The target was 2-polyprenyl-6-methoxyphenol hydroxylase from Zymobacter, possibly a single domain of it: MTHALYITYRPSSHQRGATSHDMTVLADQINRVEGLVSKVWIQNEEDELRGGFYFFDTAEHAEAWKERLIQERTAEGATQLNYQLFNVVDDFTAKTWHQPAAWQQA

The starting design was a minibinder of 82 residues: SLIKKLIREAEKSPFEDSVDIAAFLNEANERLLESGKFPEELAPRKMFRTYLEADEEDLSREEIVEKIKKGLIELEEEAKSQ

Modelled complex:
């Protein structure tokens, strides 16, 4: 059973300093997170929120990443942290899972 | 100078985990911006880059301190060239 972690936060000025190169480095680090299947990167520019939907192979891996991420983003000065864990409904997700055309150029 | 103070503070810091590194560099960034002596986008950019470099796996405390000192020195040098 796949597990999802939803998390958003308001970044600090320190976190907003990241360049595109820095975000590529961060993405590579995130790809090495134990148990991570995928991350969908999300932001809301109007509300100044960043975050993601993370998909994990086990609940234990999702919980571990949630705890680490909350601690690290808070230490970096992030506020307004919102998070929740979910079970993914794999059968229905599989029927509706398609890669957006916009990702074909990456 | 503020850079020298921050370097001395890094040398005394334990940096036991990623949370310690993140907190130090976030606080450093706030102090650098408040000083008014650094371009507004330069300090955050350099401190975030330094955080990524210092938060690598398997670095010793001494290596973490050296990464932070390097980032602070480079910030000072880049600010002088602008």
């Amino acid at each position: 059973m796949t597990h999802a972690l939803y998390i958003t936060y308001r970044p600090s000025s320190h976190q907003r300093g990241a360049t595109s190169h820095d975000m590529t480095v961060l993405a590579d680090q995130i790809n090495r997170v134990e148990g991570l299947v995928s991350k969908v990167w999300i932001q809301n520019e109007e509300d100044e929120l960043r975050g993601g939907f993370y998909f994990f192979d086990t609940a234990e891996h999702a919980e571990a990443w949630k705890e680490r991420l909350i601690q690290e983003r808070t230490a970096e000065g992030a506020t307004q942290l919102n998070y929740q864990l979910f079970n993914v409904v794999d059968d229905f997700t599989a029927k509706t899972w398609h890669q957006p055309a916009a990702w074909q150029q990456a | 100078s503020l850079i020298k103070k921050l370097i001395r503070e890094a040398e005394k810091s334990p940096f036991e985990d990623s949370v310690d590194i993140a907190a130090f560099l976030n606080e450093a960034n706030e102090r650098l911006l408040e000083s008014g002596k650094f371009p507004e986008e330069l300090a955050p950019r350099k401190m975030f880059r330094t955080y990524l470099e210092a938060d690598e796996e398997d670095l010793s405390r001494e290596e973490i301190v050296e990464k932070i000192k390097k980032g602070l020195i480079e910030l000072e040098e880049e600010a002088k060239s602008q």

The site was largely helical and joined two stretches of the target, S13 to R32 and R68 to G77. Binder helix 2 lay against target Q71, E72, A75 and E76, while helix 3 reached across H14, T19, D22 and V25. All structures and binding outcomes here were computed, and none was measured. Each step was made on the current lead, the best design up to that point.

In step 1, R49K/Y51H ranked far lower than the starting design. Binder R49 had formed a salt bridge with target D22 and a hydrogen bond to T19, and binder Y51 had rested against target H14 and E76. The variant could not be placed reliably, so neither shortened side chain could be singled out.

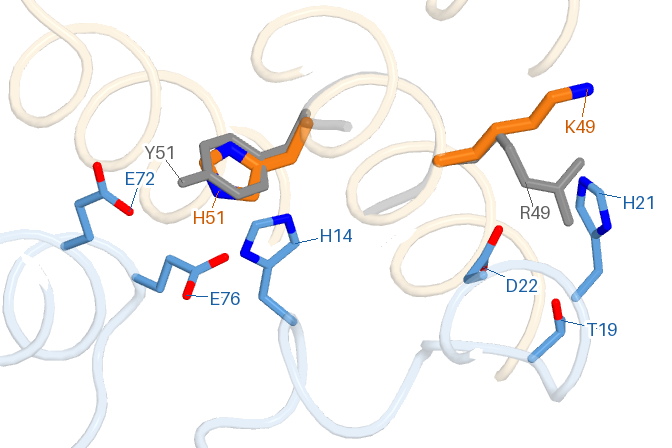
R49K/Y51H laid onto the earlier pose near target H14, T19, D22 and E76, with old side chains gray, new ones orange and target residues blue. In every panel, a dashed line is a polar contact in that particular model; some don't hold up in repeat predictions, and the text doesn't count them.

D55R, in step 2, came out far ahead in the prediction and became the current lead. The aspartate on helix 3 had sat near the like charge of target E72. Arginine formed a salt bridge with that glutamate and a hydrogen bond to target Q29, and binder Y51 and D17 gained contacts with target E72 and R68, respectively. Turning repulsion into attraction probably outweighed the nearby positive charge of target R73.

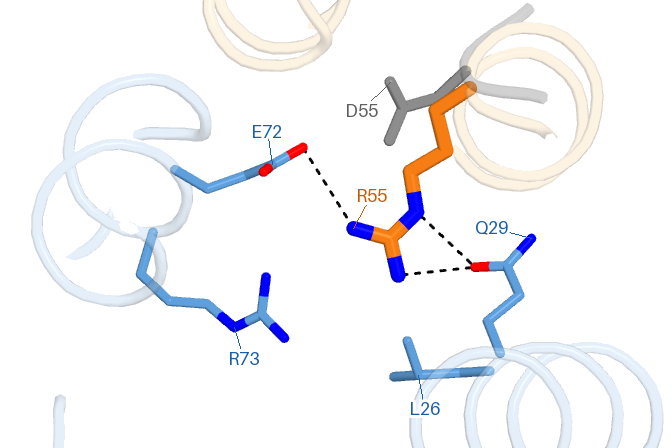
D55R beside target L26, Q29, E72 and R73.

Step 3, L25Y/M47Y/Y51T, was predicted to be severely damaging. In the lead, binder L25 had grazed target H14, M47 had shared a backbone hydrogen bond with it, and Y51 had hydrogen-bonded to target E72 and E76. Crowding around H14 and loss of the original tyrosine were both plausible causes, but no dependable complex emerged to distinguish them.

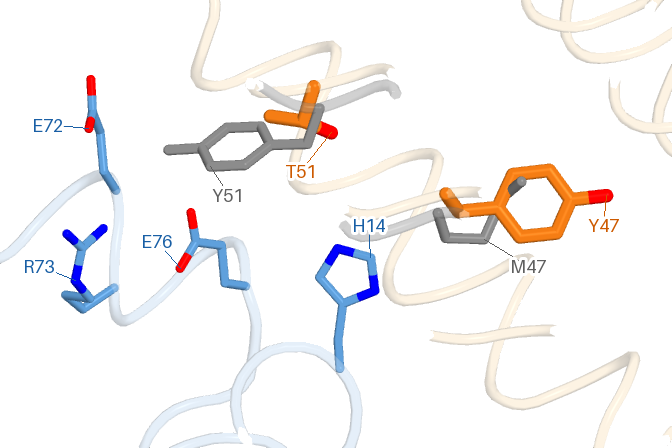
Y51T and M47Y with target H14, E72, R73 and E76.

With L33V in step 4, the design ranked lower. This helix 2 leucine had only brushed target S13, and valine made no lasting contact. So small a change at the interface did not explain the result, although valine's poorer fit to helices may have contributed.

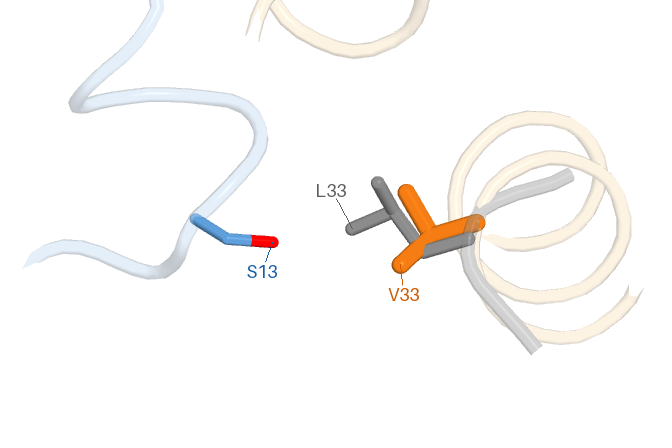
L33V near target S13.

Y51F came out far behind in the prediction at step 5. The tyrosine had lain against target H14, E72 and E76 and hydrogen-bonded to both glutamates, whereas phenylalanine kept only the packing on E76. Binder D17, A22 and M47 lost contacts too. Since the mutation removed only the hydroxyl, that group appeared to hold the ring in place on this acidic surface.

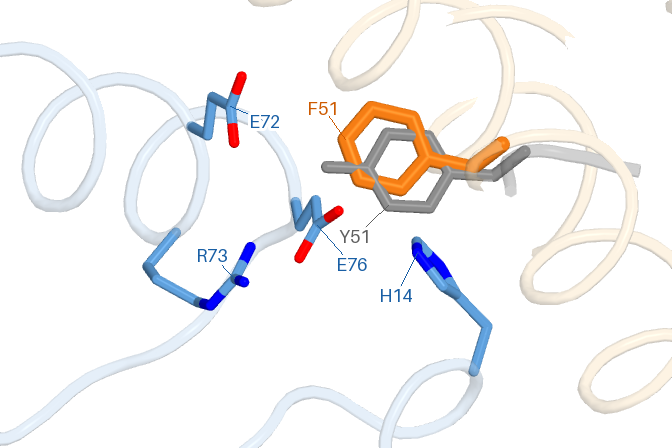
Y51F among target H14, E72, R73 and E76.

Step 6 introduced E56W, which ranked much lower. From the loop after helix 3, the glutamate had made a hydrogen bond to target Q29 and a salt bridge with R32. Tryptophan merely leaned on Q29, and contacts were lost elsewhere. Its bulk seemed a poor substitute for a matched charge.

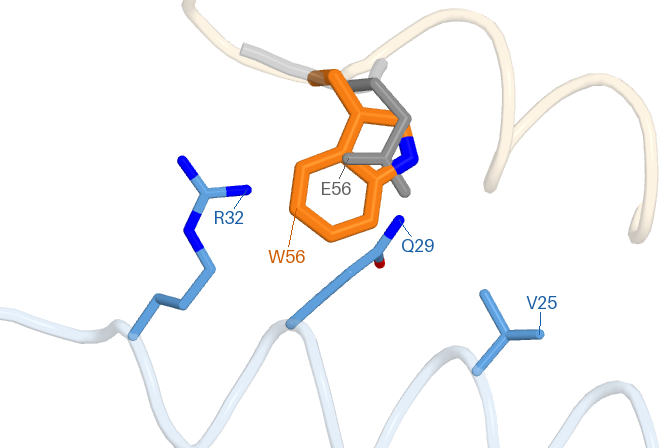
E56W next to target V25, Q29 and R32.

The prediction for step 7 put S18T/A23H/Y51T far behind. On helix 2, T18 preserved the hydrogen bond to target E72, and H23 remained as marginal to target A75 as the alanine had been. Binder T51 hydrogen-bonded to target H14 but reached neither glutamate. Step 5 made this the likeliest cause, though the three mutations were not separated.

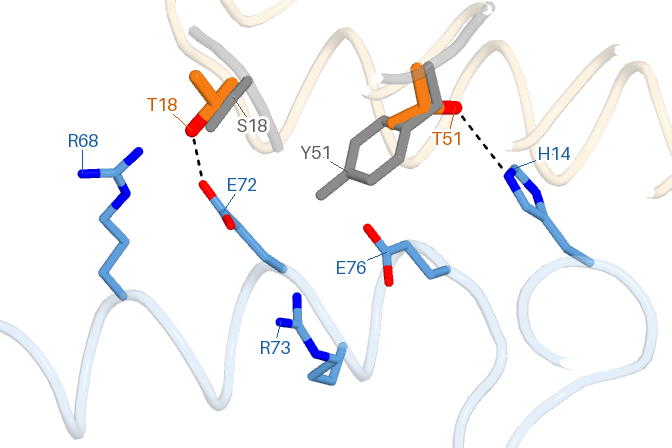
Y51T and S18T with target H14, R68, E72 and E76.

R49K alone, in step 8, was predicted to be tolerated, ranking about level with the lead, and was not adopted. Lysine scarcely met target D22, giving up arginine's salt bridge there and its hydrogen bond to target T19. Those interactions appeared dispensable in this background, which cast suspicion on Y51H in step 1.

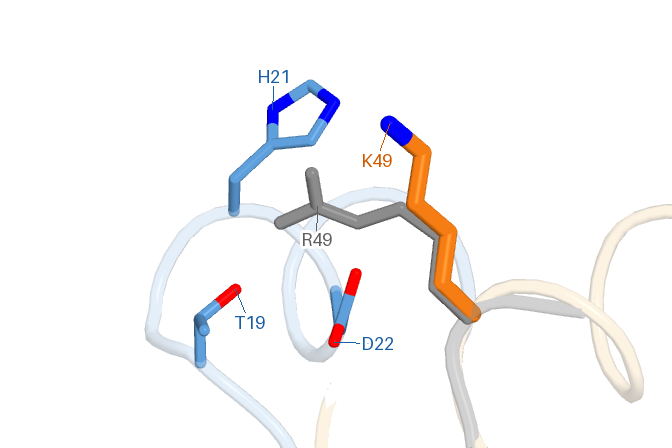
R49K facing target T19, H21 and D22.

In step 9, P44N/L52V/D58P ranked higher, and all three mutations were carried forward. Early in helix 3, N44 replaced proline's glancing contacts with a hydrogen bond to the backbone of target S13. Binder V52 lost leucine's packing on target D22 and L26 but kept that on V25, along with a backbone hydrogen bond to Q29. Loop position 58 had no steady contact before or after. Binder S18, V19 and F48 gained contacts while N29 lost some, suggesting a resettling that could not be credited to one mutation.

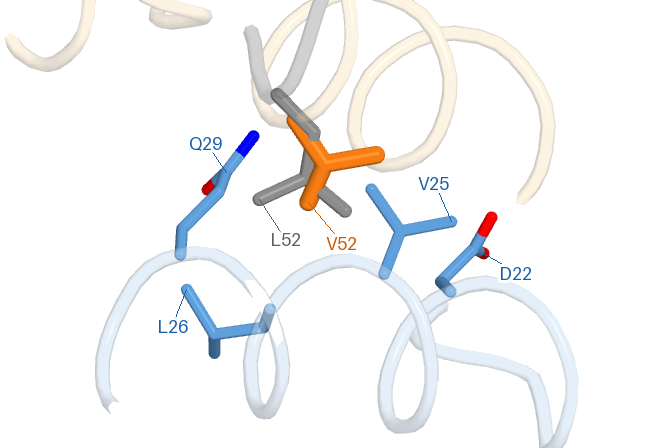
L52V against target D22, V25, L26 and Q29.

D17M/N29H/F48S followed in step 10 and was predicted to be highly damaging. Binder F48 had spread across target H14, Q15, G17, A18 and D22, whereas serine only touched A18 and hydrogen-bonded to D22. Binder M17 gave up the salt bridge to target R68, while H29 settled against target S13 and H14. Losing the broad aromatic contact was probably costly, though its share was uncertain.

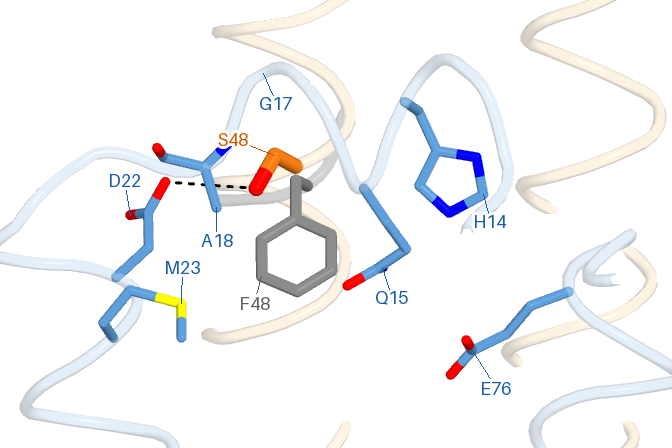
F48S amid target H14, Q15, G17, A18 and D22.

At step 11, R49K/V52L ranked far lower. Lysine again lost the bonds to target T19 and D22, and leucine recovered its packing on D22 and L26, while binder M47 and F48 lost contacts. The earlier tolerance of R49K hinted that the smaller valine now fitted better, but the arginine might also have mattered more in this background.

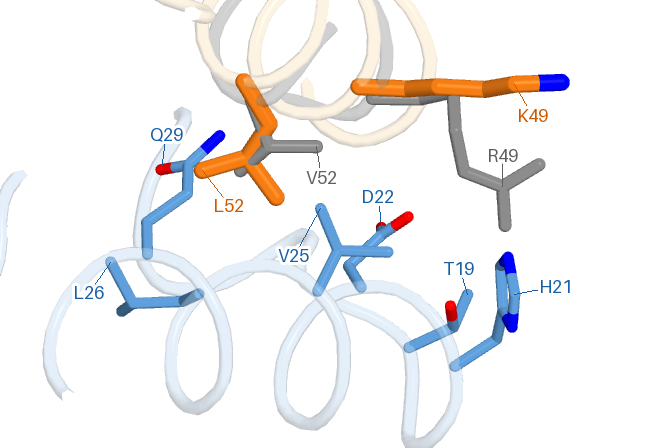
V52L and R49K with target T19, D22, V25 and L26.

E16K/A43V came out ahead in the prediction at step 12 and became the current lead. Neither position 16, in a loop, nor position 43, in helix 3, held a steady target contact before or after, so direct contacts did not explain the gain. Elsewhere, binder A22, F48 and Y51 picked up contacts with target E76, M23 and R73, respectively, and others to H14, G17 and T19 lapsed. An indirect effect on the binder's shape or charge was possible.

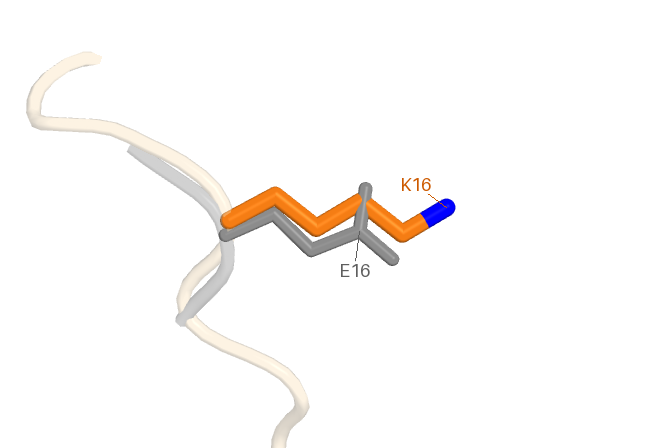
E16K, with no target residue near enough to be drawn.

Step 13, A22D/N26D, ranked far lower. On helix 2, A22 had nestled against target A75 and E76, and N26 against E76. The variant had no trustworthy placement, plausibly because it brought two carboxylates up to a glutamate, one of them in a space that had held only a methyl group.

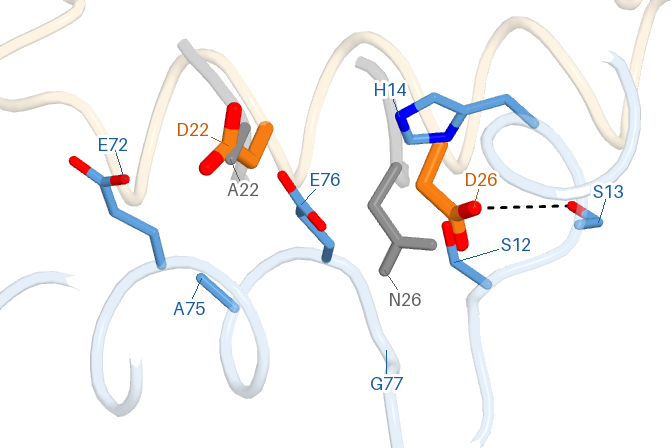
A22D/N26D near target H14, E72, A75 and E76.

For D17N/N29H/R45K in step 14, the predicted effect was strongly damaging. Binder N17 lost a faint contact with target R68, H29 rested on target H14, and K45 kept arginine's packing on target T19. These modest changes explained little, although binder N44 also lost its hold on target S13, and binder A22 left target A75. N29H had appeared in step 10 as well, but was not isolated in either.

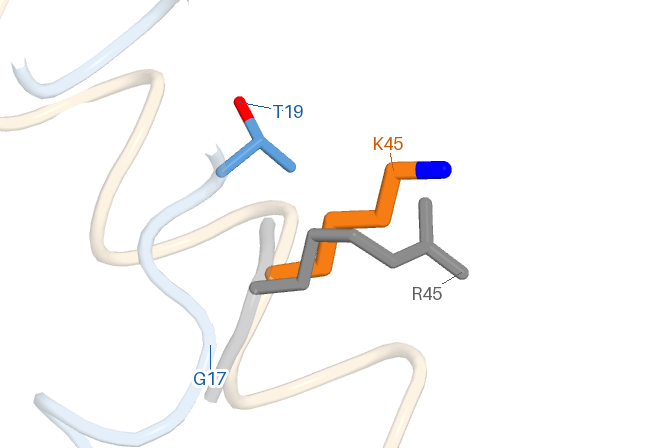
R45K beside target G17 and T19.

N26V/F48P/V52G fell far behind in the prediction at step 15. It replaced the asparagine lying on target E76, the ring spanning H14 to M23 and the valine against D22 and V25. No reliable complex was obtained. Besides removing packing surface, proline and glycine may have destabilized helix 3.

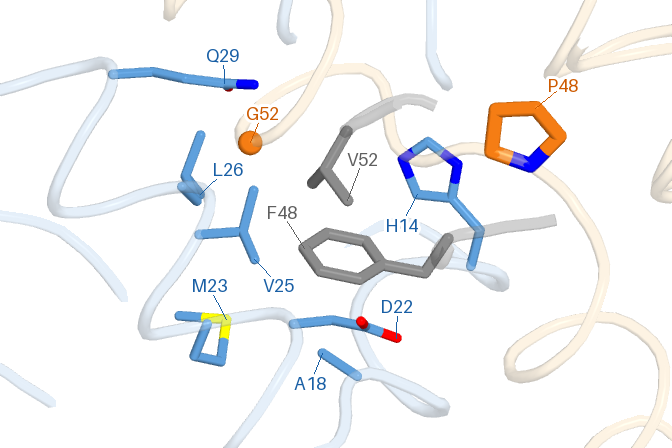
F48P and V52G laid onto the earlier pose near target H14, A18, D22, M23 and V25.

In step 16, R49H/E56D ranked lower. Binder H49 exchanged the salt bridge with target D22 for a hydrogen bond. Binder D56 kept the salt bridge with target R32 but lost the hydrogen bond to Q29. Either partial substitution could have accounted for the decline.

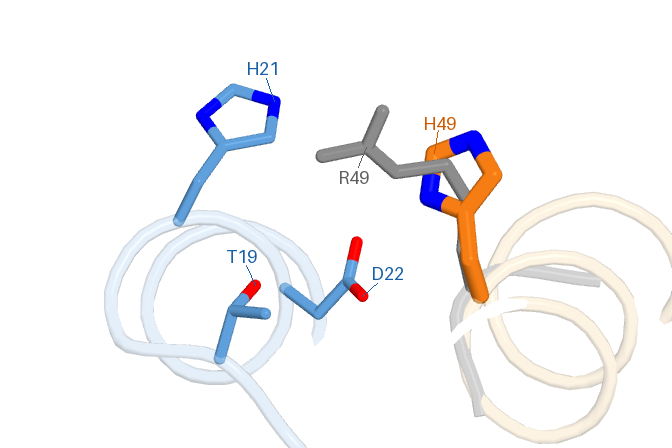
R49H opposite target T19, H21 and D22.

The best design was the lead from step 12, which carried E16K/A43V/P44N/L52V/D55R/D58P and ranked far higher than the start, with a confidently predicted interface: SLIKKLIREAEKSPFKDSVDIAAFLNEANERLLESGKFPEELVNRKMFRTYVEAREEPLSREEIVEKIKKGLIELEEEAKSQ

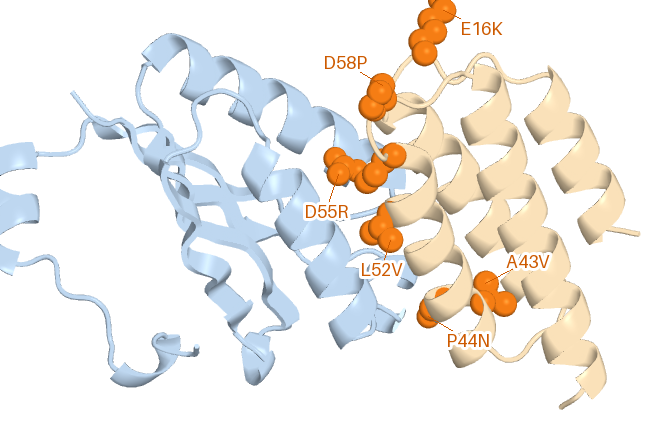
The final complex, with the target pale blue, the binder pale orange and side chains that differ from the start as orange spheres.

The predictions favored a binder whose helix 3 and following loop combined aromatic packing with matched charges. Single mutations gave the firmest support to three binder residues: R55, pairing with target E72; Y51, presenting both a ring and a hydroxyl near target H14 and E72; and E56, engaging target Q29 and R32. Combined mutations suggested a broad aromatic side chain at binder position 48, a compact hydrophobic one at 52 and a hydrogen-bonding one at 44. Position 49 accepted lysine in one background, but the best design kept arginine. On helix 2, the favored surface had a hydroxyl at position 18 and small, uncharged residues at 22 and 26. The predictions argued against acids facing target E72 or E76, bulk in place of the charge at binder position 56, removal of the Y51 hydroxyl and, less certainly, helix-breaking residues in the middle of helix 3.